The target was a JAB domain-containing protein from Rhodanobacteraceae, or possibly one domain of it: MTTQLKCTPQIIETTLRHLREGGEHDVETVVLWLGHATAEVTQITEAYRPDQVATFDRFHISSEAMRAVMAHLRKTRAKIVAQVHSHPREAFHSAADDEWAIVRHAGAHSLVVPNFAEDTTLNNFFDQVAAYELSSDDRWMHIELRTALKLEEP

The starting design was a 65-residue minibinder: KLSKKEKEELLKRYEKEYDEKEREYDKVEDKAKKSGDPPPNDPEREKVYRQMMKVMPAYIAAYFQ

Folding the sequences together gives this model.
Amino acid sequence: MTTQLKCTPQIIETTLRHLREGGEHDVETVVLWLGHATAEVTQITEAYRPDQVATFDRFHISSEAMRAVMAHLRKTRAKIVAQVHSHPREAFHSAADDEWAIVRHAGAHSLVVPNFAEDTTLNNFFDQVAAYELSSDDRWMHIELRTALKLEEP
Amino acid sequence: KLSKKEKEELLKRYEKEYDEKEREYDKVEDKAKKSGDPPPNDPEREKVYRQMMKVMPAYIAAYFQ
Repeated sequence: MTTQLKCTPQIIETTLRHLREGGEHDVETVVLWLGHATAEVTQITEAYRPDQVATFDRFHISSEAMRAVMAHLRKTRAKIVAQVHSHPREAFHSAADDEWAIVRHAGAHSLVVPNFAEDTTLNNFFDQVAAYELSSDDRWMHIELRTALKLEEP
Repeated sequence: KLSKKEKEELLKRYEKEYDEKEREYDKVEDKAKKSGDPPPNDPEREKVYRQMMKVMPAYIAAYFQ
């Protein structure tokens, strides 16, 4: 049974703003969706961009930035629910994305935004973005974003 | 199930391992920058990047222990 994610439009808008900022410099960006889970519903409460060094086709999060992420999780008692990253072109999970995903706990989600989020908006988010869920077999399974993610009113 | 102390020790070990892998990656990136912009594909650079990136999910997963 796929756990349903819930977020406000603000979470999506903040995420897209971060991804576009990277795209202005021709680099991919990763944003983490933080939240709190129940058995059936995960409430996303924050779009968190760790400090990162990126190029057009890869990124890494510095040791200092990782320490900051972990400290933030302890302070807020949040979980990392999903990663959302940009591609220069098509939205799909490559073999490299499968291998290099930074969240790998069961039920983790991975969203891919095409074209450095250049034309992605709240209105077309569900049409443009590819979504994946990590199976118990450690495989990234393509899922329908419209069934996995529900928008809440602000 | 890990104790609070065991979990903290595990997190410190992954923090240290990530620091070490990042230092290795920084060295290969510095060499690549001297070779050109964009740098050419380099199997050693790719290998070190992959090693660093594999530590990250383990580090995050340790938080959930």

The site centred on a nonpolar patch formed by target M66, M70, L73, I80 and I102, bordered by polar and charged residues such as H60, S63, R67 and R74. The binder met it with two helices, the first making largely polar contacts and the second lying across the patch. All structures and outcomes described here were computed, and none was confirmed by experiment.

The first design replaced Y with F at binder position 59, and computed binding went down sharply. In the second helix, Y59 had rested against target M66 and M70, whereas the variant could not be placed reliably. Phenylalanine keeps the ring and lacks only the hydroxyl, so these contacts did not explain the loss.

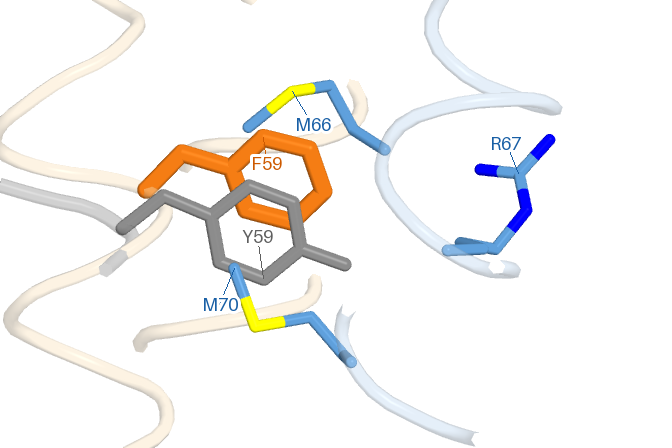
Y to F at binder position 59, with the old side chain gray, the new one orange, and target M66, R67 and M70 blue. In every panel, a dashed line is a polar contact in that particular model; the discussion ignores those that don't recur across predictions.

Replacing Y with S at position 18 of the starting design was predicted to weaken binding greatly. This first-helix tyrosine had hydrogen-bonded to the backbone of target I61 and lain against S63 and M66. No dependable complex emerged with serine, which was probably too short to do either job.

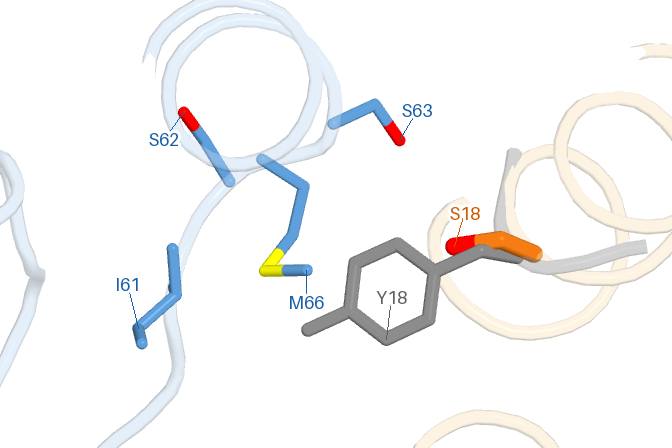
Y to S at position 18, overlaid on the starting pose beside target I61, S62, S63 and M66.

With Y to T at position 18, computed binding again fell steeply. The binder's placement was uncertain here too. Threonine offers a hydroxyl and one more methyl group than serine, but apparently could not stand in for a ring that reached target M66.

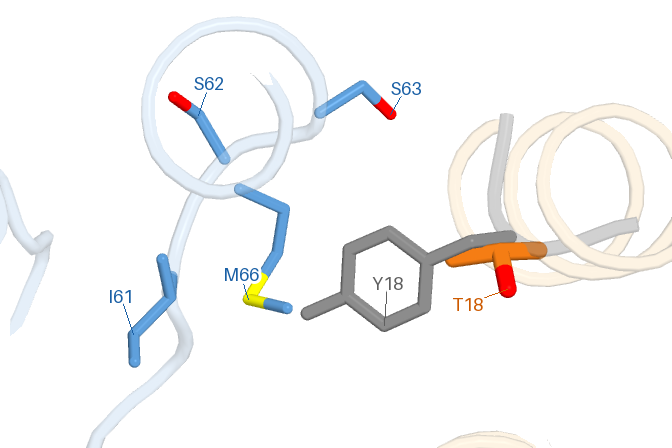
Y to T at position 18, overlaid on the starting pose near target I61, S62, S63 and M66.

A design combining Y to E at position 18, E to S at position 22 and R to Q at position 45 was expected to reduce affinity severely. Besides the Y18 ring, it gave up binder E22, which had hydrogen-bonded to target H60 and S63. Removing the charge of binder R45 might have eased repulsion from target R58, but no settled complex formed in which to see it.

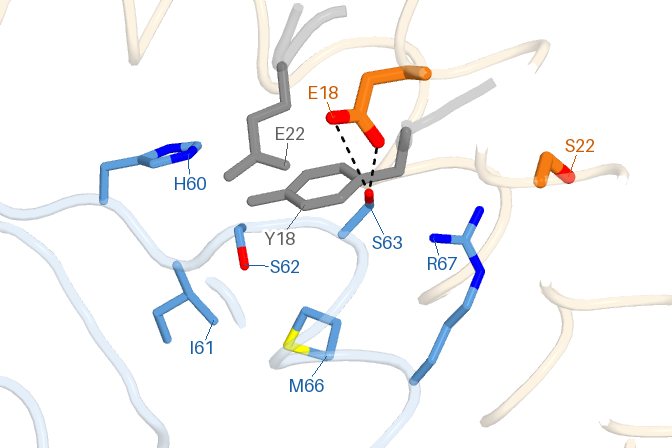
Y to E at position 18 and E to S at position 22, with target H60, I61, S63 and M66.

Three replacements, D to E at position 26, Y to E at position 59 and F to Y at position 64, sent computed binding far down. Binder D26 had only grazed target H60, while Y59 had covered target M66 and M70, and F64 had leaned on target K79. A carboxylate beside two methionines was a plausible liability, though the variant had no reliable placement and the cause was not isolated.

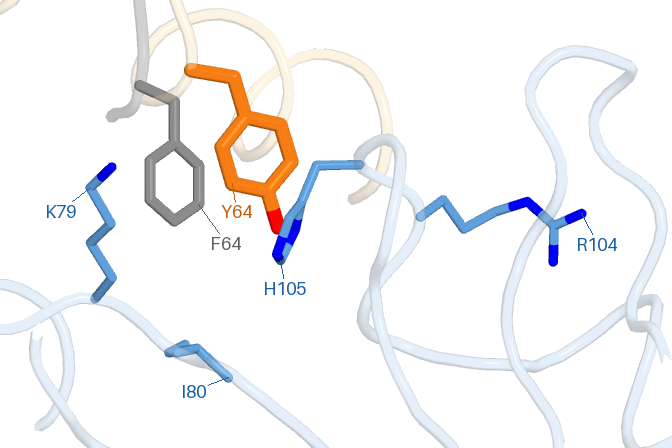
F to Y at position 64, overlaid on the starting pose with target K79, I80, R104 and H105.

Y to W at position 63 left computed binding about the same. Near the end of the second helix, tyrosine had touched target M70, L73 and R74 and hydrogen-bonded to the L73 backbone. Tryptophan exchanged M70 for K79 and bonded to the A78 backbone, while binder Y49 lost touch with target W100. The trade appeared even, and it was not kept.

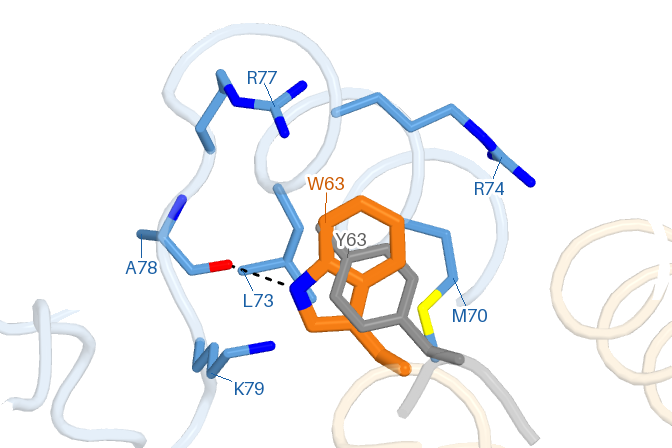
Y to W at position 63, among target M70, L73, R74, A78 and K79.

Together, E to Y at position 22, Y to V at position 49 and Y to L at position 63 were predicted to weaken binding drastically. Each original side chain had supplied both packing and hydrogen bonding: E22 bonded to target H60 and S63, Y49 to the target F59 backbone, and Y63 to the target L73 backbone. The variant found no convincing position, perhaps because several anchors were disturbed at once.

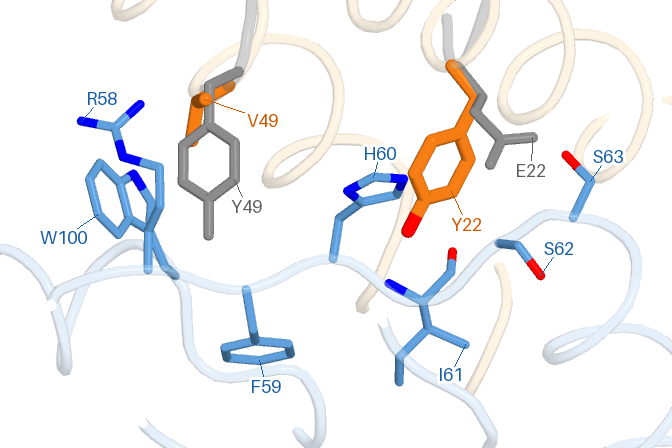
E to Y at position 22 and Y to V at position 49, overlaid on the starting pose with target R58, F59, H60, S63 and W100.

M to A at position 52 was expected to reduce affinity by a wide margin. From the second helix, methionine had pressed against target H60, and with alanine the binding arrangement became uncertain. A lone methyl group presumably left that space unfilled. The starting design remained the running best.

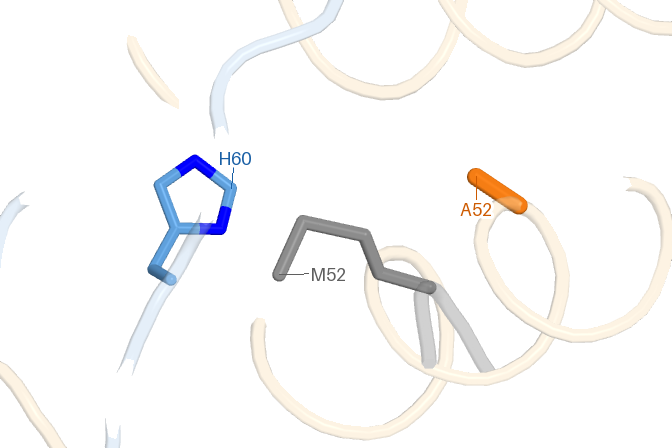
M to A at position 52, beside target H60.

The next design carried M to F at position 56, Y to N at position 63 and F to N at position 64, and computed binding went up. Binder F56 kept methionine's contacts with target M66 and I102 and exchanged I61 for V69. Binder N63 stayed against target L73 and hydrogen-bonded to the A78 backbone. Where F64 had simply leaned on target K79, N64 added hydrogen bonds to the target I80 backbone and H105, and bonded to K79 through its own backbone. A ring in the nonpolar centre and small amides beside exposed backbone both made chemical sense, but neither could be credited alone.

The whole binder also shifted. Its E15 gained a salt bridge to target R74, its Y18 moved its hydrogen bond from the backbone of target I61 to that of S63, and its D19 lost a bond to S63. This design became the running best.

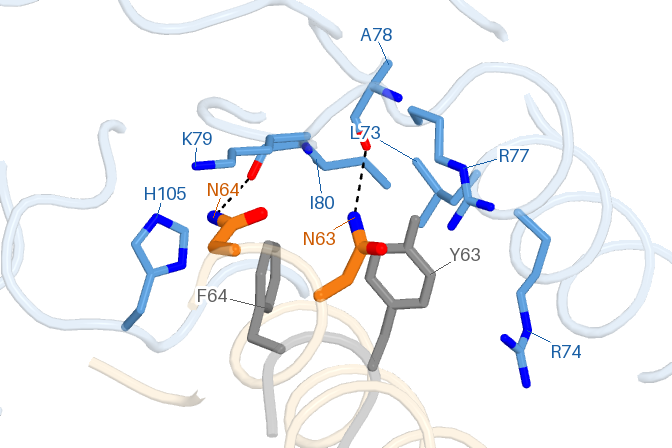
Y to N at position 63 and F to N at position 64, with target L73, A78, K79, I80 and H105.

On that background, E to A at position 8 was predicted to weaken binding. The first-helix glutamate had formed a salt bridge with target R74, whereas alanine made no lasting contact. Binder Y59 and N63 also came away from target L73, and binder M53 from target I102, suggesting that the charge pair helped seat both helices. E8 was retained.

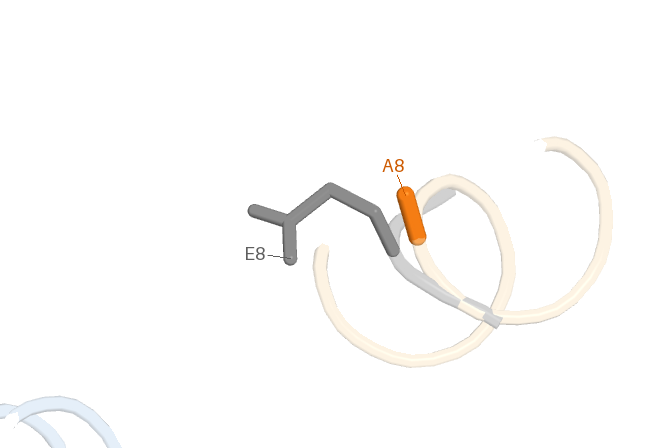
E to A at position 8, with the earlier binder overlaid on the new pose.

D to K at position 26 was expected to enhance affinity. Aspartate at this first-helix position had no consistent partner, but lysine formed a salt bridge with target E64 and a hydrogen bond to S63. Its greater length and opposite charge probably suited this acidic edge of the site. The replacement was carried forward.

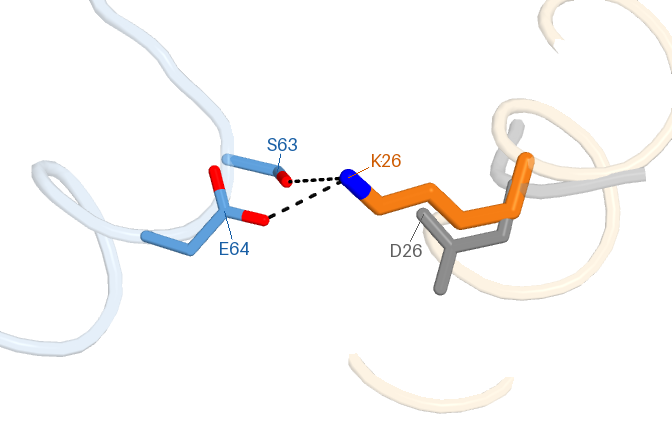
D to K at position 26, with target S63 and E64.

M to F at position 53 was predicted to strengthen binding. In the running best, this second-helix methionine had lain against target M66. Phenylalanine kept that contact and reached target W100 and I102 as well, so the broad, rigid ring seemed to fill the nonpolar surface more completely. This design became the running best.

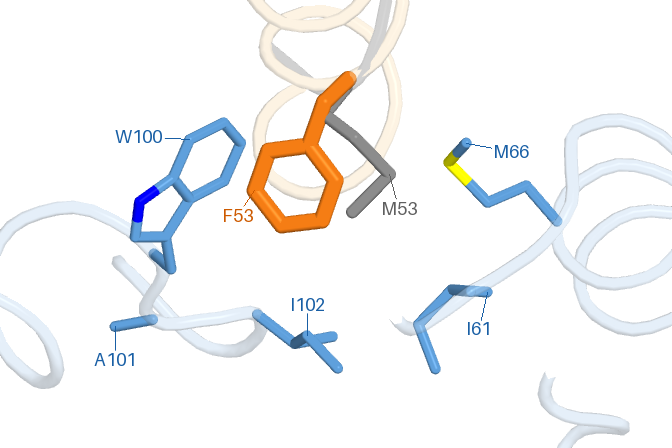
M to F at position 53, among target I61, M66, W100 and I102.

Computed binding held roughly level with Y to F at position 18, P to A at position 40 and A to L at position 61. Binder F18 lost the hydrogen bond to the target S63 backbone but still lay on M66, R67 and M70, hinting that the ring mattered more than the hydroxyl. In the binder's loop, A40 gave up a faint contact with target F56 and D57. Binder L61 settled against target H105, which alanine had only brushed, while binder F53 lost target I102. None of the three was kept.

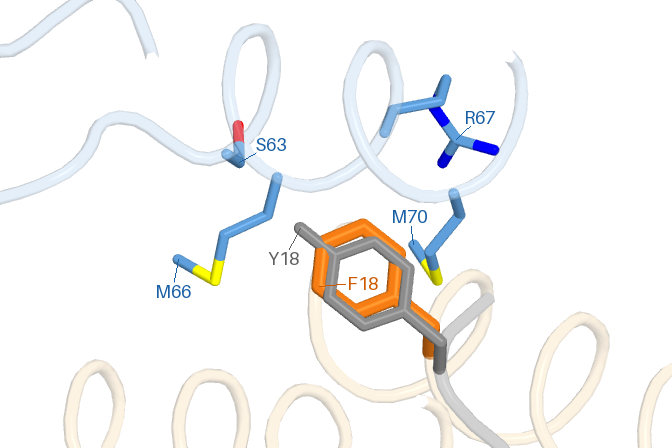
Y to F at position 18, with target S63, M66, R67 and M70.

A design with E to V at position 29, Y to F at position 59 and A to L at position 61 was expected to leave affinity essentially unchanged. Neither residue at position 29 engaged the target consistently. Binder F59 kept target M70 and traded L73 for R74, and binder L61 again met target H105 without evident benefit. The running best stood.

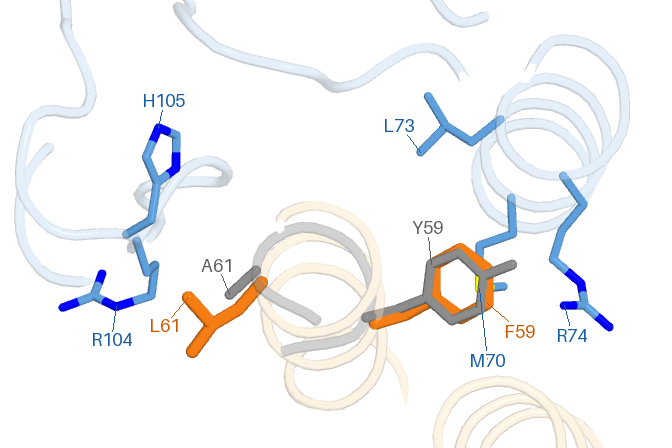
Y to F at position 59 and A to L at position 61, with target M70, L73, R74, R104 and H105.

Made alone on the running best, Y to F at position 59 had little effect on predicted binding and was not adopted. The ring kept target M70 and L73 and added R74, while binder N63 slipped off L73. The same replacement had been very costly in the starting design. The shifted, remodelled interface may have been more forgiving, a reminder that tolerance at a position depends on its surroundings.

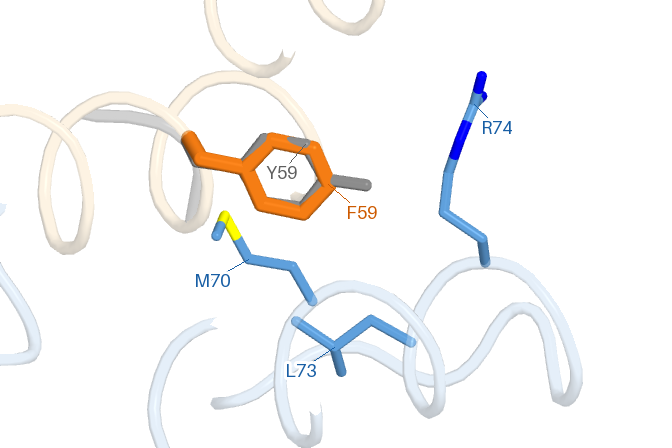
Y to F at position 59, beside target M70, L73 and R74.

Combining Y to F at position 18, S to A at position 35 and Y to F at position 59 hardly moved computed binding. Binder F18 covered target S63, M66, R67 and M70, binder F59 met target M70 and R74, and position 35 had no regular partner before or after. Both hydroxyls thus appeared dispensable in this pose, though the running best kept them.

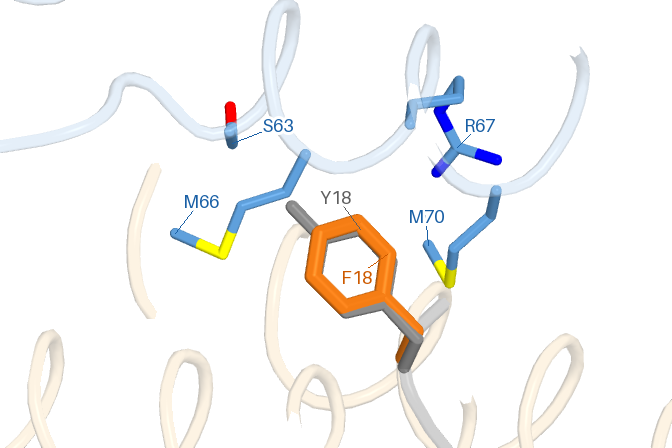
Y to F at position 18, shown against target S63, M66, R67 and M70.

L to F at position 11, Y to F at position 25 and M to I at position 52 were together predicted to weaken binding greatly. Binder L11 had touched target R74, but F11 lay on S63, M66, R67 and M70, the surface previously held by binder Y18. Y18 lost its hydrogen bond and its M66 contact, and binder E15 switched its salt bridge from target R74 to R67. Position 52 moved from target S63 to M66, while position 25 remained without a stable contact. The first helix seemed to have slid out of register, although no single replacement could be blamed, and the design was set aside.

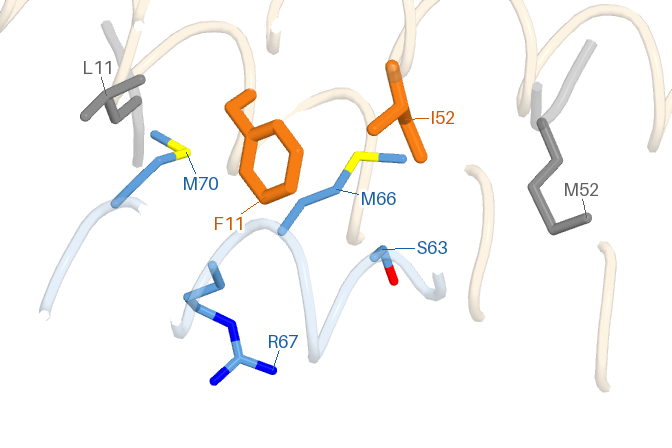
L to F at position 11 and M to I at position 52, with the earlier binder overlaid on the new pose near target S63, M66, R67 and M70.

P to V at position 40 made no appreciable difference to expected affinity. The loop proline had only skimmed target F56 and D57, and valine held no contact, so the position seemed to contribute little. Proline was retained.

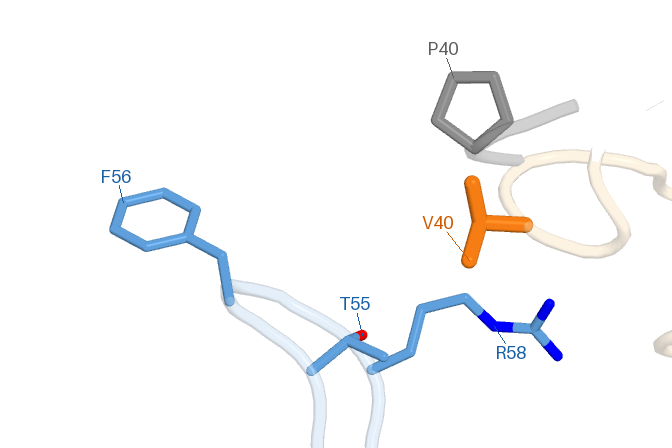
P to V at position 40, near target T55, F56 and R58.

The best design overall carried D to K at position 26, M to F at positions 53 and 56, Y to N at position 63 and F to N at position 64. Its computed binding was far above that of the start, and its interface was predicted with confidence.

Its sequence was: KLSKKEKEELLKRYEKEYDEKEREYKKVEDKAKKSGDPPPNDPEREKVYRQMFKVFPAYIAANNQ

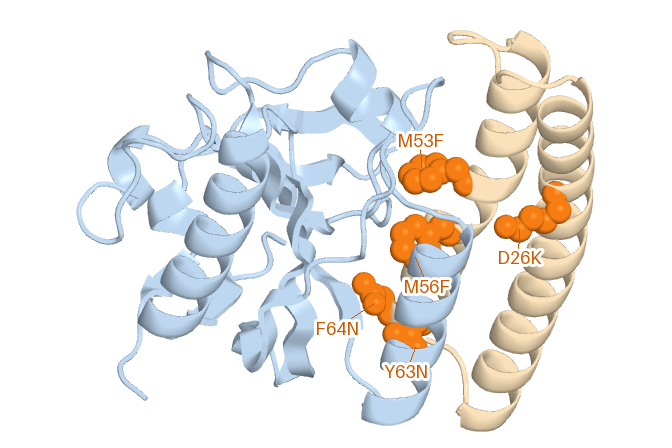
The final complex, with the target pale blue, the binder pale orange and the side chains that differ from the start as orange spheres.

For this target, the predictions favored an aromatic and aliphatic core, with binder F53, F56, Y59 and I60 spread over target M66, V69, M70, L73, I80, W100 and I102. They favored a ring at binder position 18 over target M66, R67 and M70, and in the final pose either Y or F served there and at position 59. Around the core, the preferred design matched polar groups: binder N63 and N64 bonded to the target backbone from A78 to I80, and binder Y49 to that of I61. Its acidic E8 and E15 faced target R74, and D19 and E22 faced target R67, while its basic K26 and R50 met target E64 and E99.

The predictions disfavored small polar residues at binder position 18 and alanine at 52, both tested in the starting pose, as well as loss of the acid at position 8. A charge at position 59 and a bulky ring at position 11 were suspect, though each was seen only alongside other replacements. Designs with changes at binder positions 29, 35, 40 and 61 offered no predicted gain.